How a two-helix minibinder meets an RCK N-terminal domain

The binder covers a mostly helical face of its target. Phenylalanines, leucines and other greasy side chains form patches there, with acidic and basic residues scattered around them and a few loop residues at the edges. The target is the RCK N-terminal domain-containing protein from Dehalobacterium formicoaceticum; RCK domains are best known as regulatory parts of potassium channels and transporters. The binder is a minibinder of 84 residues. Structures and outcomes alike come from a prediction model, and no experiment has confirmed any of them.

Target sequence: MKKRALLAGGLHKARPLADMLIEKGYRVTVINNDYGDCLIMAENDSVTVINGDGTLPFILEEANARDADIAIACTEMDADNLIICELCKKQFHVKKTIVLMEDPKKTEFFCQMGIDSVVCVTSVIASNFD
Starting binder sequence: QEEEEDREEREERREEAAEEFERAEAKMKSHYKDYKEEVRREEEREEDDEESEERREKYKRQERFFERFLRIIGSRLEKVDDLL

Two binder helices make the interface. Helix 1 runs from the target's Lys105 to Phe110 stretch, past Asp78 to Ile83, to Thr55. Helix 2 starts near the target's Pro57, Phe58 and Gln91 and ends near Met113. Each step below is compared with the baseline, the best design so far, which at first is the starting design.

1. What happens when two basic residues of helix 1 become neutral, through the mutations R13M and K27Q? Arg13 rests on the target's Lys105 and Phe109. Lys27 forms salt bridges with Asp53 and Asp80 and also touches Thr55 and Ile83. Prediction: the pair binds more weakly than the baseline, which stays. Met13 keeps the old contacts, while Gln27 has hydrogen bonds to Thr55 and Asp80 but no salt bridge. Losing a positive charge between two acids probably costs something.

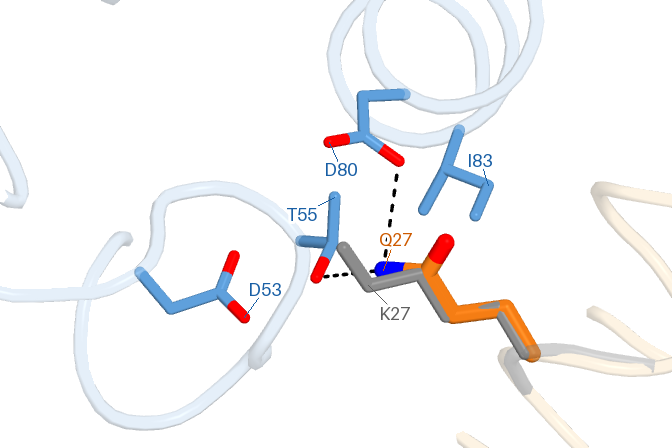
Close-up of K27Q with the target's Asp53, Thr55, Asp80 and Ile83; the old side chain is gray, the new one orange and the target's residues blue. Here and below, any dashes link polar atoms that lie close in one sampled model; the text goes by what most predictions agree on, which may be fewer bonds.

2. Can larger side chains help at both ends of the interface, with H31W on helix 1 and V80L on helix 2? His31 hydrogen-bonds to the target's Thr55 and sits against Leu56; Val80 touches Met113. Prediction: computed binding goes down by a large margin, and the baseline is kept. Leu80 gains Phe109, but Trp31 keeps only Leu56. The bulky, mostly nonpolar tryptophan may suit the polar spot at Thr55 poorly.

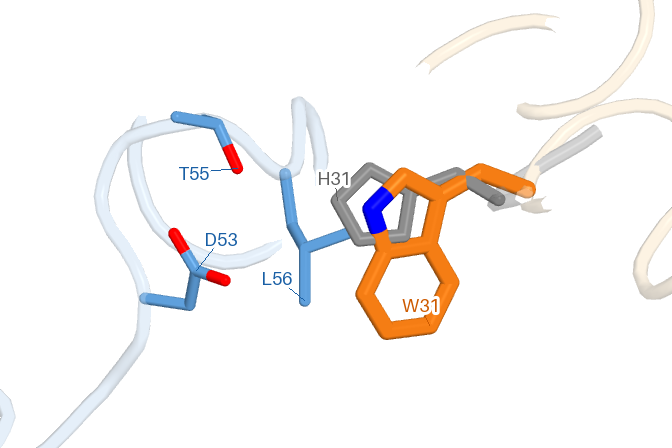
Close-up of H31W with the target's Asp53, Thr55 and Leu56.

3. How does the interface take E20Q on helix 1 together with R64G and F66D on helix 2? Glu20 forms a salt bridge with the target's Lys106 and a hydrogen bond to the backbone of Ala79, though Asp78 is an acidic neighbor. Arg64 has only marginal contact with Gln91, and Phe66 lies against Pro57. Prediction: the modelled interaction gets far weaker, so nothing is carried forward. The model offers no dependable placement for the new side chains. E20Q removes the charge that pairs with Lys106, and F66D puts a charge where a greasy ring sat; either could contribute.

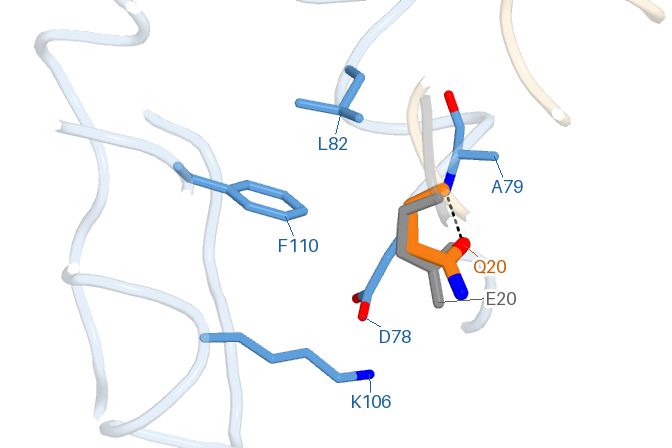
Close-up of E20Q with the target's Asp78, Ala79, Leu82, Lys106 and Phe110.

4. What do Q62R and R76Y do on helix 2? Gln62 touches the target's Pro57 and Phe58 and hydrogen-bonds to Glu61 and to the backbone of Phe58. Arg76 pairs with Glu86, despite nearby Lys90, and hydrogen-bonds to the backbone of Met113. Prediction: the double mutant scores below the baseline, which remains in place. Arg62 keeps only Phe58. Tyr76 still hydrogen-bonds to Glu86 and rests on Met113, but a neutral side chain cannot form the salt bridge, a likely part of the loss.

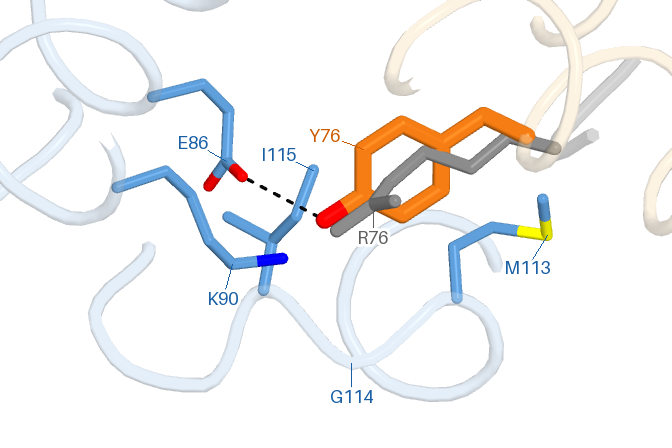
Close-up of R76Y with the target's Glu86, Lys90, Met113, Gly114 and Ile115.

5. Does trimming helix 1 with E9D and M28V change much? Glu9 has no lasting contact with the target, whereas Met28 sits against Ile83 and Leu87. Prediction: binding is greatly reduced, and the baseline stands. No reliable placement emerges for either new residue, so there are no new contacts to read. Valine is smaller than methionine and may fill less of the space by Ile83 and Leu87.

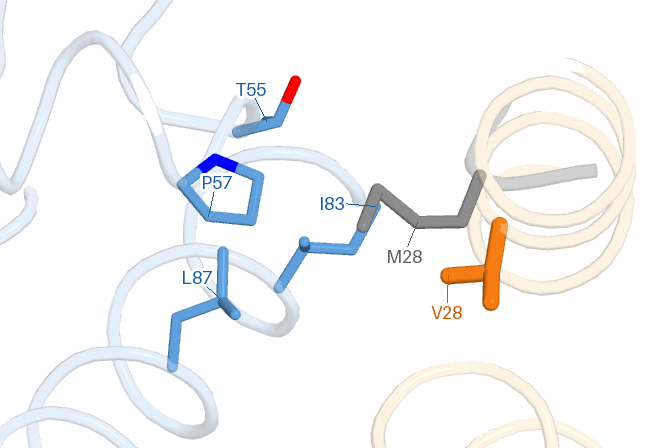
Close-up of M28V with the target's Thr55, Pro57, Ile83 and Leu87.

6. Is there room for more bulk around the target's phenylalanines, with A17M on helix 1 and V80I and L83Y on helix 2? Ala17 touches Phe110, Val80 touches Met113, and Leu83 only grazes Gln112 and Met113. Prediction: the triple mutant is expected to bind much more weakly, and none of it is kept. Yet Met17 reaches both Phe109 and Phe110, Ile80 holds Met113, and Tyr83 meets Phe109 and Met113. These contacts do not explain the drop.

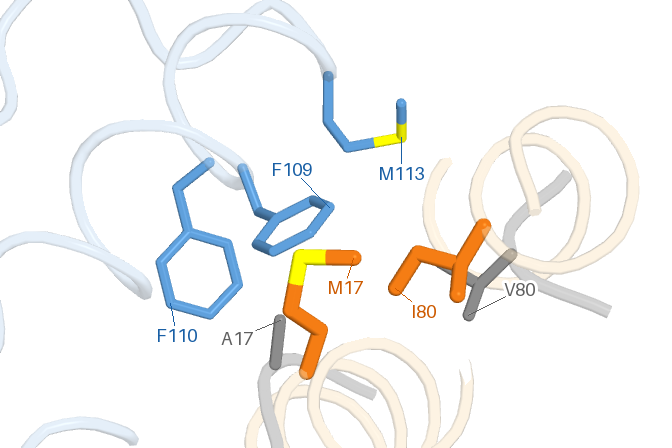
Close-up of A17M and V80I with the target's Phe109, Phe110 and Met113.

7. What follows when E20Q is joined by F65R and R76Y on helix 2? Glu20 and Arg76 hold their salt bridges with the target's Lys106 and Glu86. Phe65 lies against Pro57, Glu61, Gln91 and Phe92, and its backbone hydrogen-bonds to Gln91. Prediction: this set scores far below the baseline, which is unchanged. The new side chains have no trustworthy placement. Two charged partners of the target are lost at once, which may matter, but the mutations cannot be separated here.

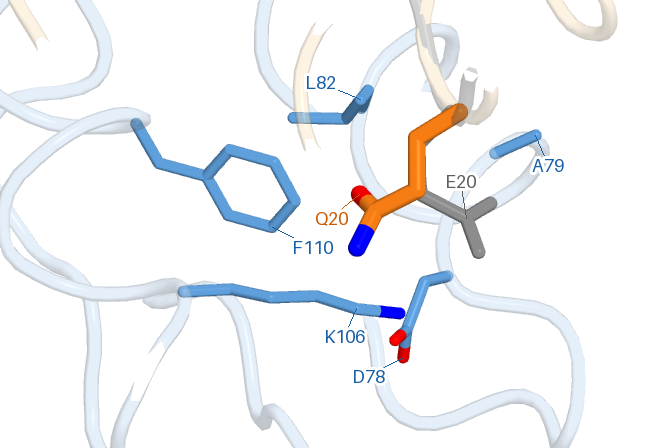
Close-up of E20Q, the variant laid onto the earlier design's pose, with the target's Asp78, Ala79, Leu82, Lys106 and Phe110.

8. How do R10L on helix 1 and F65R on helix 2 fare together? Arg10 only brushes the target's Phe109. Phe65 has the contacts just described, at a spot that mixes greasy and polar neighbors. Prediction: the modelled interaction gets stronger, and both mutations pass into the new baseline. Leu10 has no steady contact. Arg65 keeps Pro57, Gln91, Phe92 and the backbone hydrogen bond, and its side chain adds one to the backbone of Gln91, although Arg66 is a like charge nearby. That added polar contact may help, but the pair was tested only together.

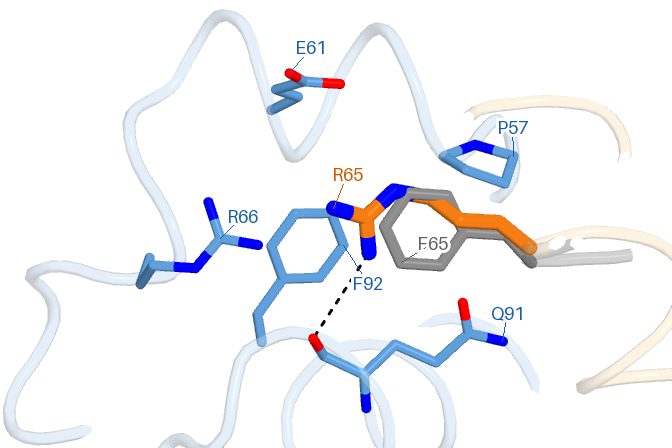
Close-up of F65R with the target's Pro57, Glu61, Arg66, Gln91 and Phe92.

9. Can A17L and L83M improve the new baseline? Ala17, on helix 1, now lies against the target's Phe109 and Phe110; Leu83, near the end of helix 2, makes slight contact with Met113. Prediction: computed binding falls sharply, leaving the baseline as it is. Neither new side chain is placed with confidence. Leucine is larger than alanine, so crowding beside the two phenylalanines is a plausible cause, though not an isolated one.

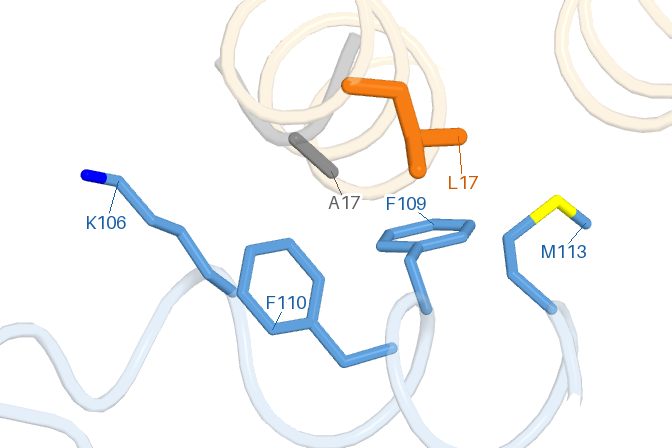
Close-up of A17L, the variant laid onto the earlier design's pose, with the target's Lys106, Phe109, Phe110 and Met113.

10. What if two large side chains change together, F21L on helix 1 and R76Y on helix 2? Phe21 touches the target's Leu82, Phe110 and Met113. Arg76 has its salt bridge with Glu86 and its hydrogen bond to the backbone of Met113. Prediction: binding is essentially unchanged, and the baseline is retained. Leu21 keeps Phe110 and Met113 but drops Leu82. Tyr76 hydrogen-bonds to Glu86 and rests on Ile115. Elsewhere, Lys27 gains a salt bridge with Asp53, which may offset some of what is lost.

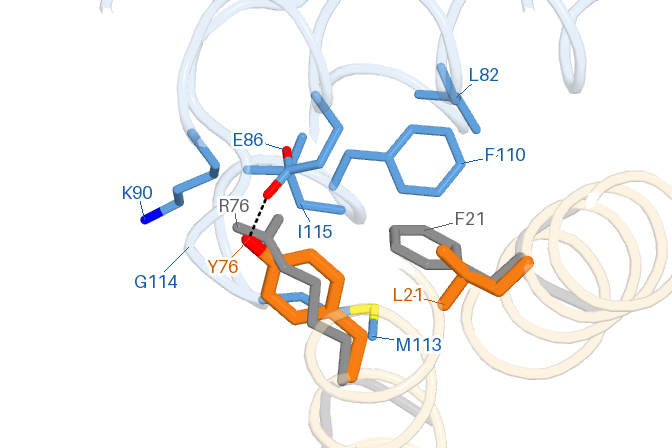
Close-up of R76Y and F21L with the target's Leu82, Glu86, Lys90, Phe110, Met113, Gly114 and Ile115.

11. What do L10R, R14L and F21L do along helix 1? Leu10 has no steady contact, Arg14 lies against the target's Phe109, and Phe21 touches Leu82, Phe110 and Met113. L10R restores the starting residue. Prediction: the trio binds more tightly, and all of it joins the baseline. Arg10 and Leu14 both rest on Phe109, and Leu21 trades Leu82 for Ile115 while keeping its other neighbors. A nonpolar leucine probably suits the greasy ring of Phe109, but no single mutation can claim the gain.

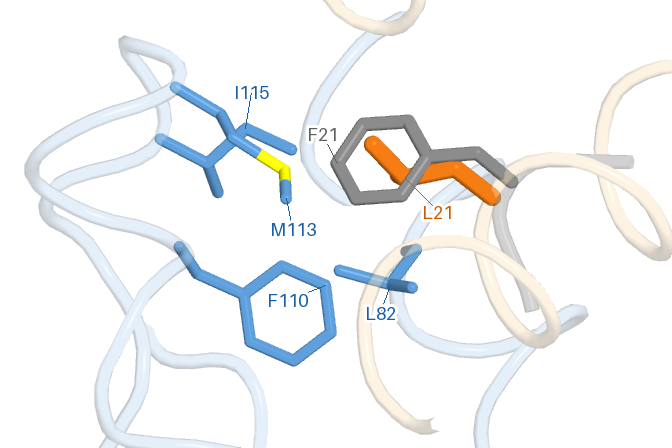
Close-up of F21L with the target's Leu82, Phe110, Met113 and Ile115.

12. Does the changed helix 1 alter the response to A17L and L83M? In this baseline Ala17 touches the target's Phe110, and Leu83 sits against Gln112 and Met113. Prediction: the double mutant again scores far below the baseline, which stays. The new side chains lack a dependable placement here too. Leucine's extra size at position 17 remains a possible cause, with L83M still tied to it.

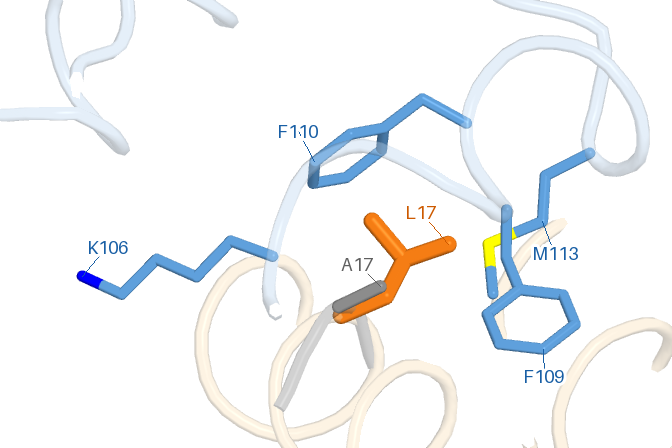
Close-up of A17L, the variant laid onto the earlier design's pose, with the target's Lys106, Phe109, Phe110 and Met113.

13. What do a bulkier A24I on helix 1 and a charged Q62R on helix 2 bring? Ala24 touches the target's Ala79 and Ile83. Gln62 rests on Phe58 and hydrogen-bonds to Glu61. Prediction: binding is strongly reduced, and neither mutation is kept. Locally the contacts look richer: Ile24 adds Leu82, and Arg62 forms a salt bridge with Glu61. Arg13, however, loses its salt bridge with Glu108 and ends up near the like charge of Lys105, which may account for part of the drop.

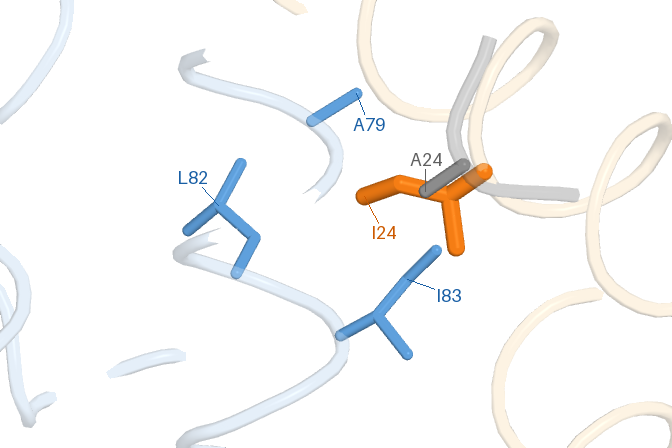
Close-up of A24I with the target's Ala79, Leu82 and Ile83.

14. And if E20Q is added to A24I and Q62R? Glu20 pairs with the target's Lys106, hydrogen-bonds to the backbone of Ala79 and touches Leu82; Ala24 and Gln62 have the contacts given in the previous step. Prediction: the modelled interaction is much weaker than the baseline, which holds. None of the new residues has a confident placement. Loss of the negative charge facing Lys106 may contribute, but the set does not separate it from the other changes.

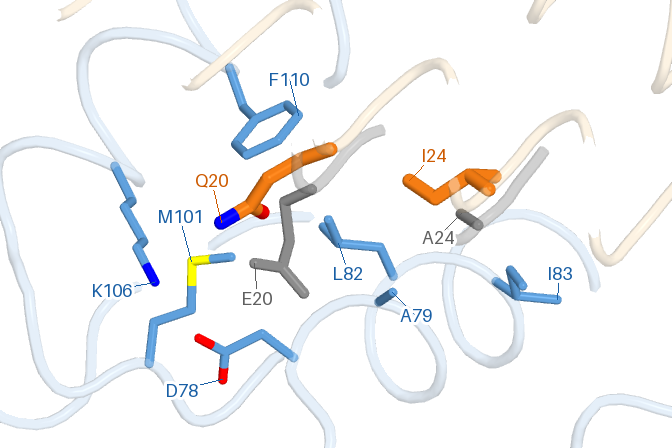
Close-up of E20Q and A24I with the target's Asp78, Ala79, Leu82, Ile83, Met101, Lys106 and Phe110.

15. How does helix 2 respond to Q62R, R76Y and L83M together? Gln62 touches the target's Phe58 and hydrogen-bonds to Glu61. Arg76 pairs with Glu86, hydrogen-bonds to the backbone of Met113 and Gly114, and rests on Ile115. Leu83 sits against Gln112 and Met113. Prediction: the triple mutant binds more weakly, and the baseline is kept. Arg62 gains a salt bridge with Glu61 but leaves Phe58; Met83 keeps its neighbors. Tyr76 retains a hydrogen bond to Glu86 without the charge pairing, a likely cost.

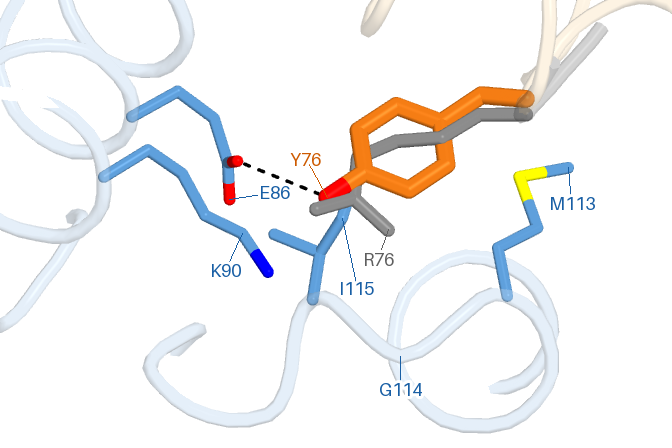
Close-up of R76Y with the target's Glu86, Lys90, Met113, Gly114 and Ile115.

16. What happens when F69A removes a ring from the middle of helix 2, alongside R76Y? Phe69 lies against the target's Ile83, Glu86 and Leu87, and Arg76 has the contacts just listed. Prediction: computed binding goes down by a wide margin, so the baseline remains. Tyr76 touches Leu82, Glu86, Met113 and Ile115, but Ala69 reaches only Leu87. Alanine is probably too small to fill the space the ring occupied.

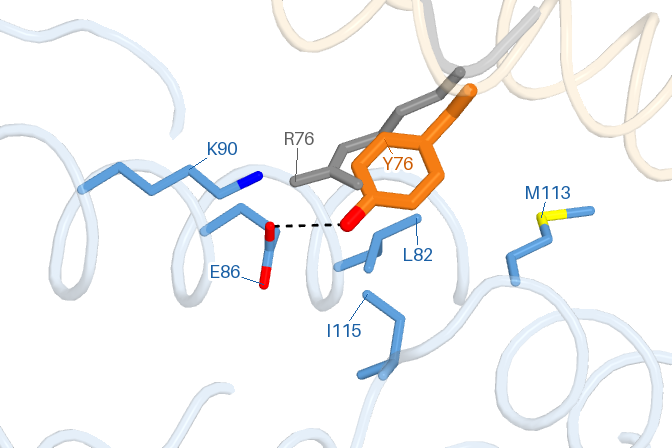
Close-up of R76Y, the old binder laid onto the new pose, with the target's Leu82, Glu86, Lys90, Met113 and Ile115.

17. Can other nonpolar side chains serve at A24M, R65L and F69W? Ala24 touches the target's Ala79 and Ile83. Arg65 lies against Pro57, Gln91 and Phe92, with a backbone hydrogen bond to Gln91. Phe69 covers Ile83, Glu86 and Leu87. Prediction: the set falls far below the baseline and is dropped. Met24 adds Leu82, but Leu65 loses Phe92 and the backbone hydrogen bond, and Trp69 swaps Ile83 for Lys90. Tryptophan may be too large for phenylalanine's place.

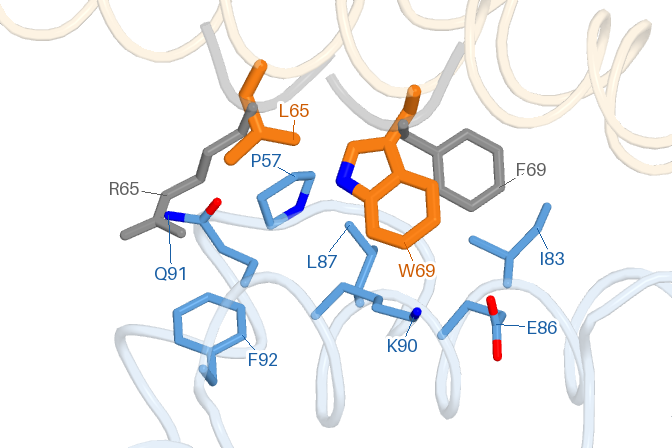
Close-up of R65L and F69W with the target's Pro57, Ile83, Glu86, Leu87, Lys90, Gln91 and Phe92.

18. What do L14F, E16R and R65Q do? On helix 1, Leu14 rests on the target's Phe109 and Glu16 lies near the like charge of Asp103. On helix 2, Arg65 has the contacts given in the previous step. Prediction: the triple mutant is expected to bind far more weakly, and the baseline stands. Phe14 adds Glu108, and Arg16 forms a salt bridge with Asp103. Gln65 keeps Pro57 and the backbone hydrogen bond but loses Gln91 and Phe92 as packing partners, perhaps because it is shorter than arginine.

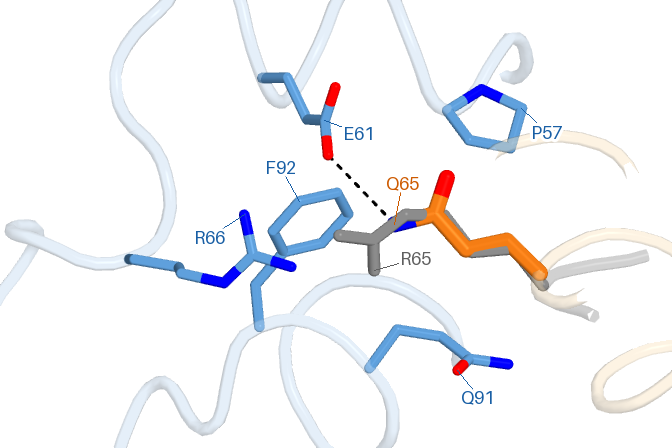
Close-up of R65Q with the target's Pro57, Glu61, Arg66, Gln91 and Phe92.

19. How are E16K, E20P and L83P tolerated? Glu16 again faces the target's Asp103, Glu20 pairs with Lys106 and hydrogen-bonds to the backbone of Ala79, and Leu83 touches Gln112 and Met113. Prediction: binding is reduced, and none of the mutations is carried forward. Lys16 and Pro83 have no steady contact. Pro20 still touches Asp78, Lys106 and Phe110, but it has no charge to pair with Lys106, which probably hurts.

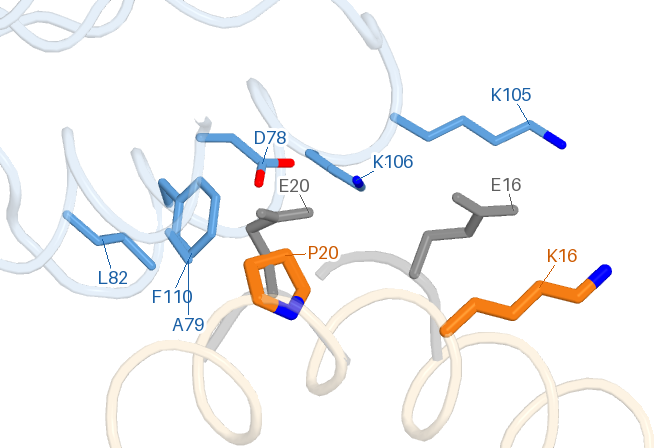
Close-up of E20P and E16K with the target's Asp78, Ala79, Leu82, Lys105, Lys106 and Phe110.

The best design overall is the baseline set at step 11. It differs from the starting design by R14L, F21L and F65R, with Arg10 back in its original form, and it is predicted to bind far more tightly than the start.

Final binder sequence: QEEEEDREEREERLEEAAEELERAEAKMKSHYKDYKEEVRREEEREEDDEESEERREKYKRQERRFERFLRIIGSRLEKVDDLL

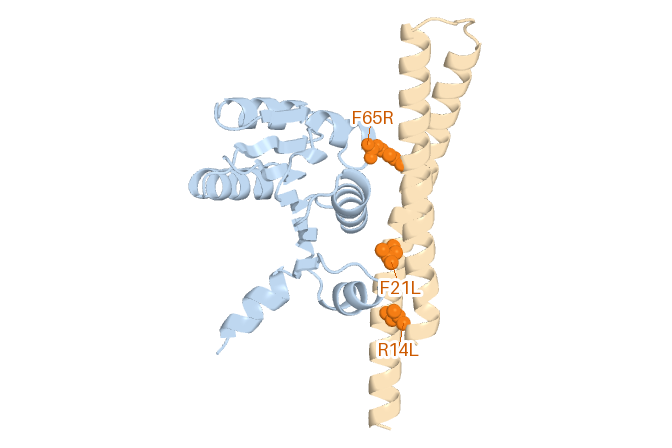
The whole final complex, with the target in pale blue, the binder in pale orange and the side chains that differ from the start as orange spheres.

What this target wants from a binder

On helix 1, the predictions favor small side chains facing the target's greasy patches. Every set that enlarges Ala17 or Ala24 scores far lower, though always alongside other mutations. Leucines at 14 and 21 belong to the best design, beside Phe109 and near Phe110, Met113 and Ile115; their separate shares are unknown.

Charge matters too. An acid at 20 can pair with Lys106, and every set that removes it scores lower. A base at 27 can pair with Asp80, and its one replacement, by glutamine, comes with a loss. His31, beside Thr55, is best left alone on the present evidence.

On helix 2, the predictions favor phenylalanine at 69, against Ile83, Glu86 and Leu87; the sets with alanine or tryptophan there both fall far. Arginine at 65 appears in the best design, and the sets that later replace it with leucine or glutamine do much worse. Yet F65R also sits in a failing set with E20Q and R76Y, so it is no cure by itself. Arginine at 76, facing Glu86, looks preferable to tyrosine, which never brings a gain and at best leaves binding unchanged. Gln62 likewise seems worth keeping, since no set with Q62R improves.

The things to avoid are extra bulk at 17 and 24, loss of the acid at 20, and trust in contacts alone: several sets gain local contacts and are still predicted to bind much more weakly.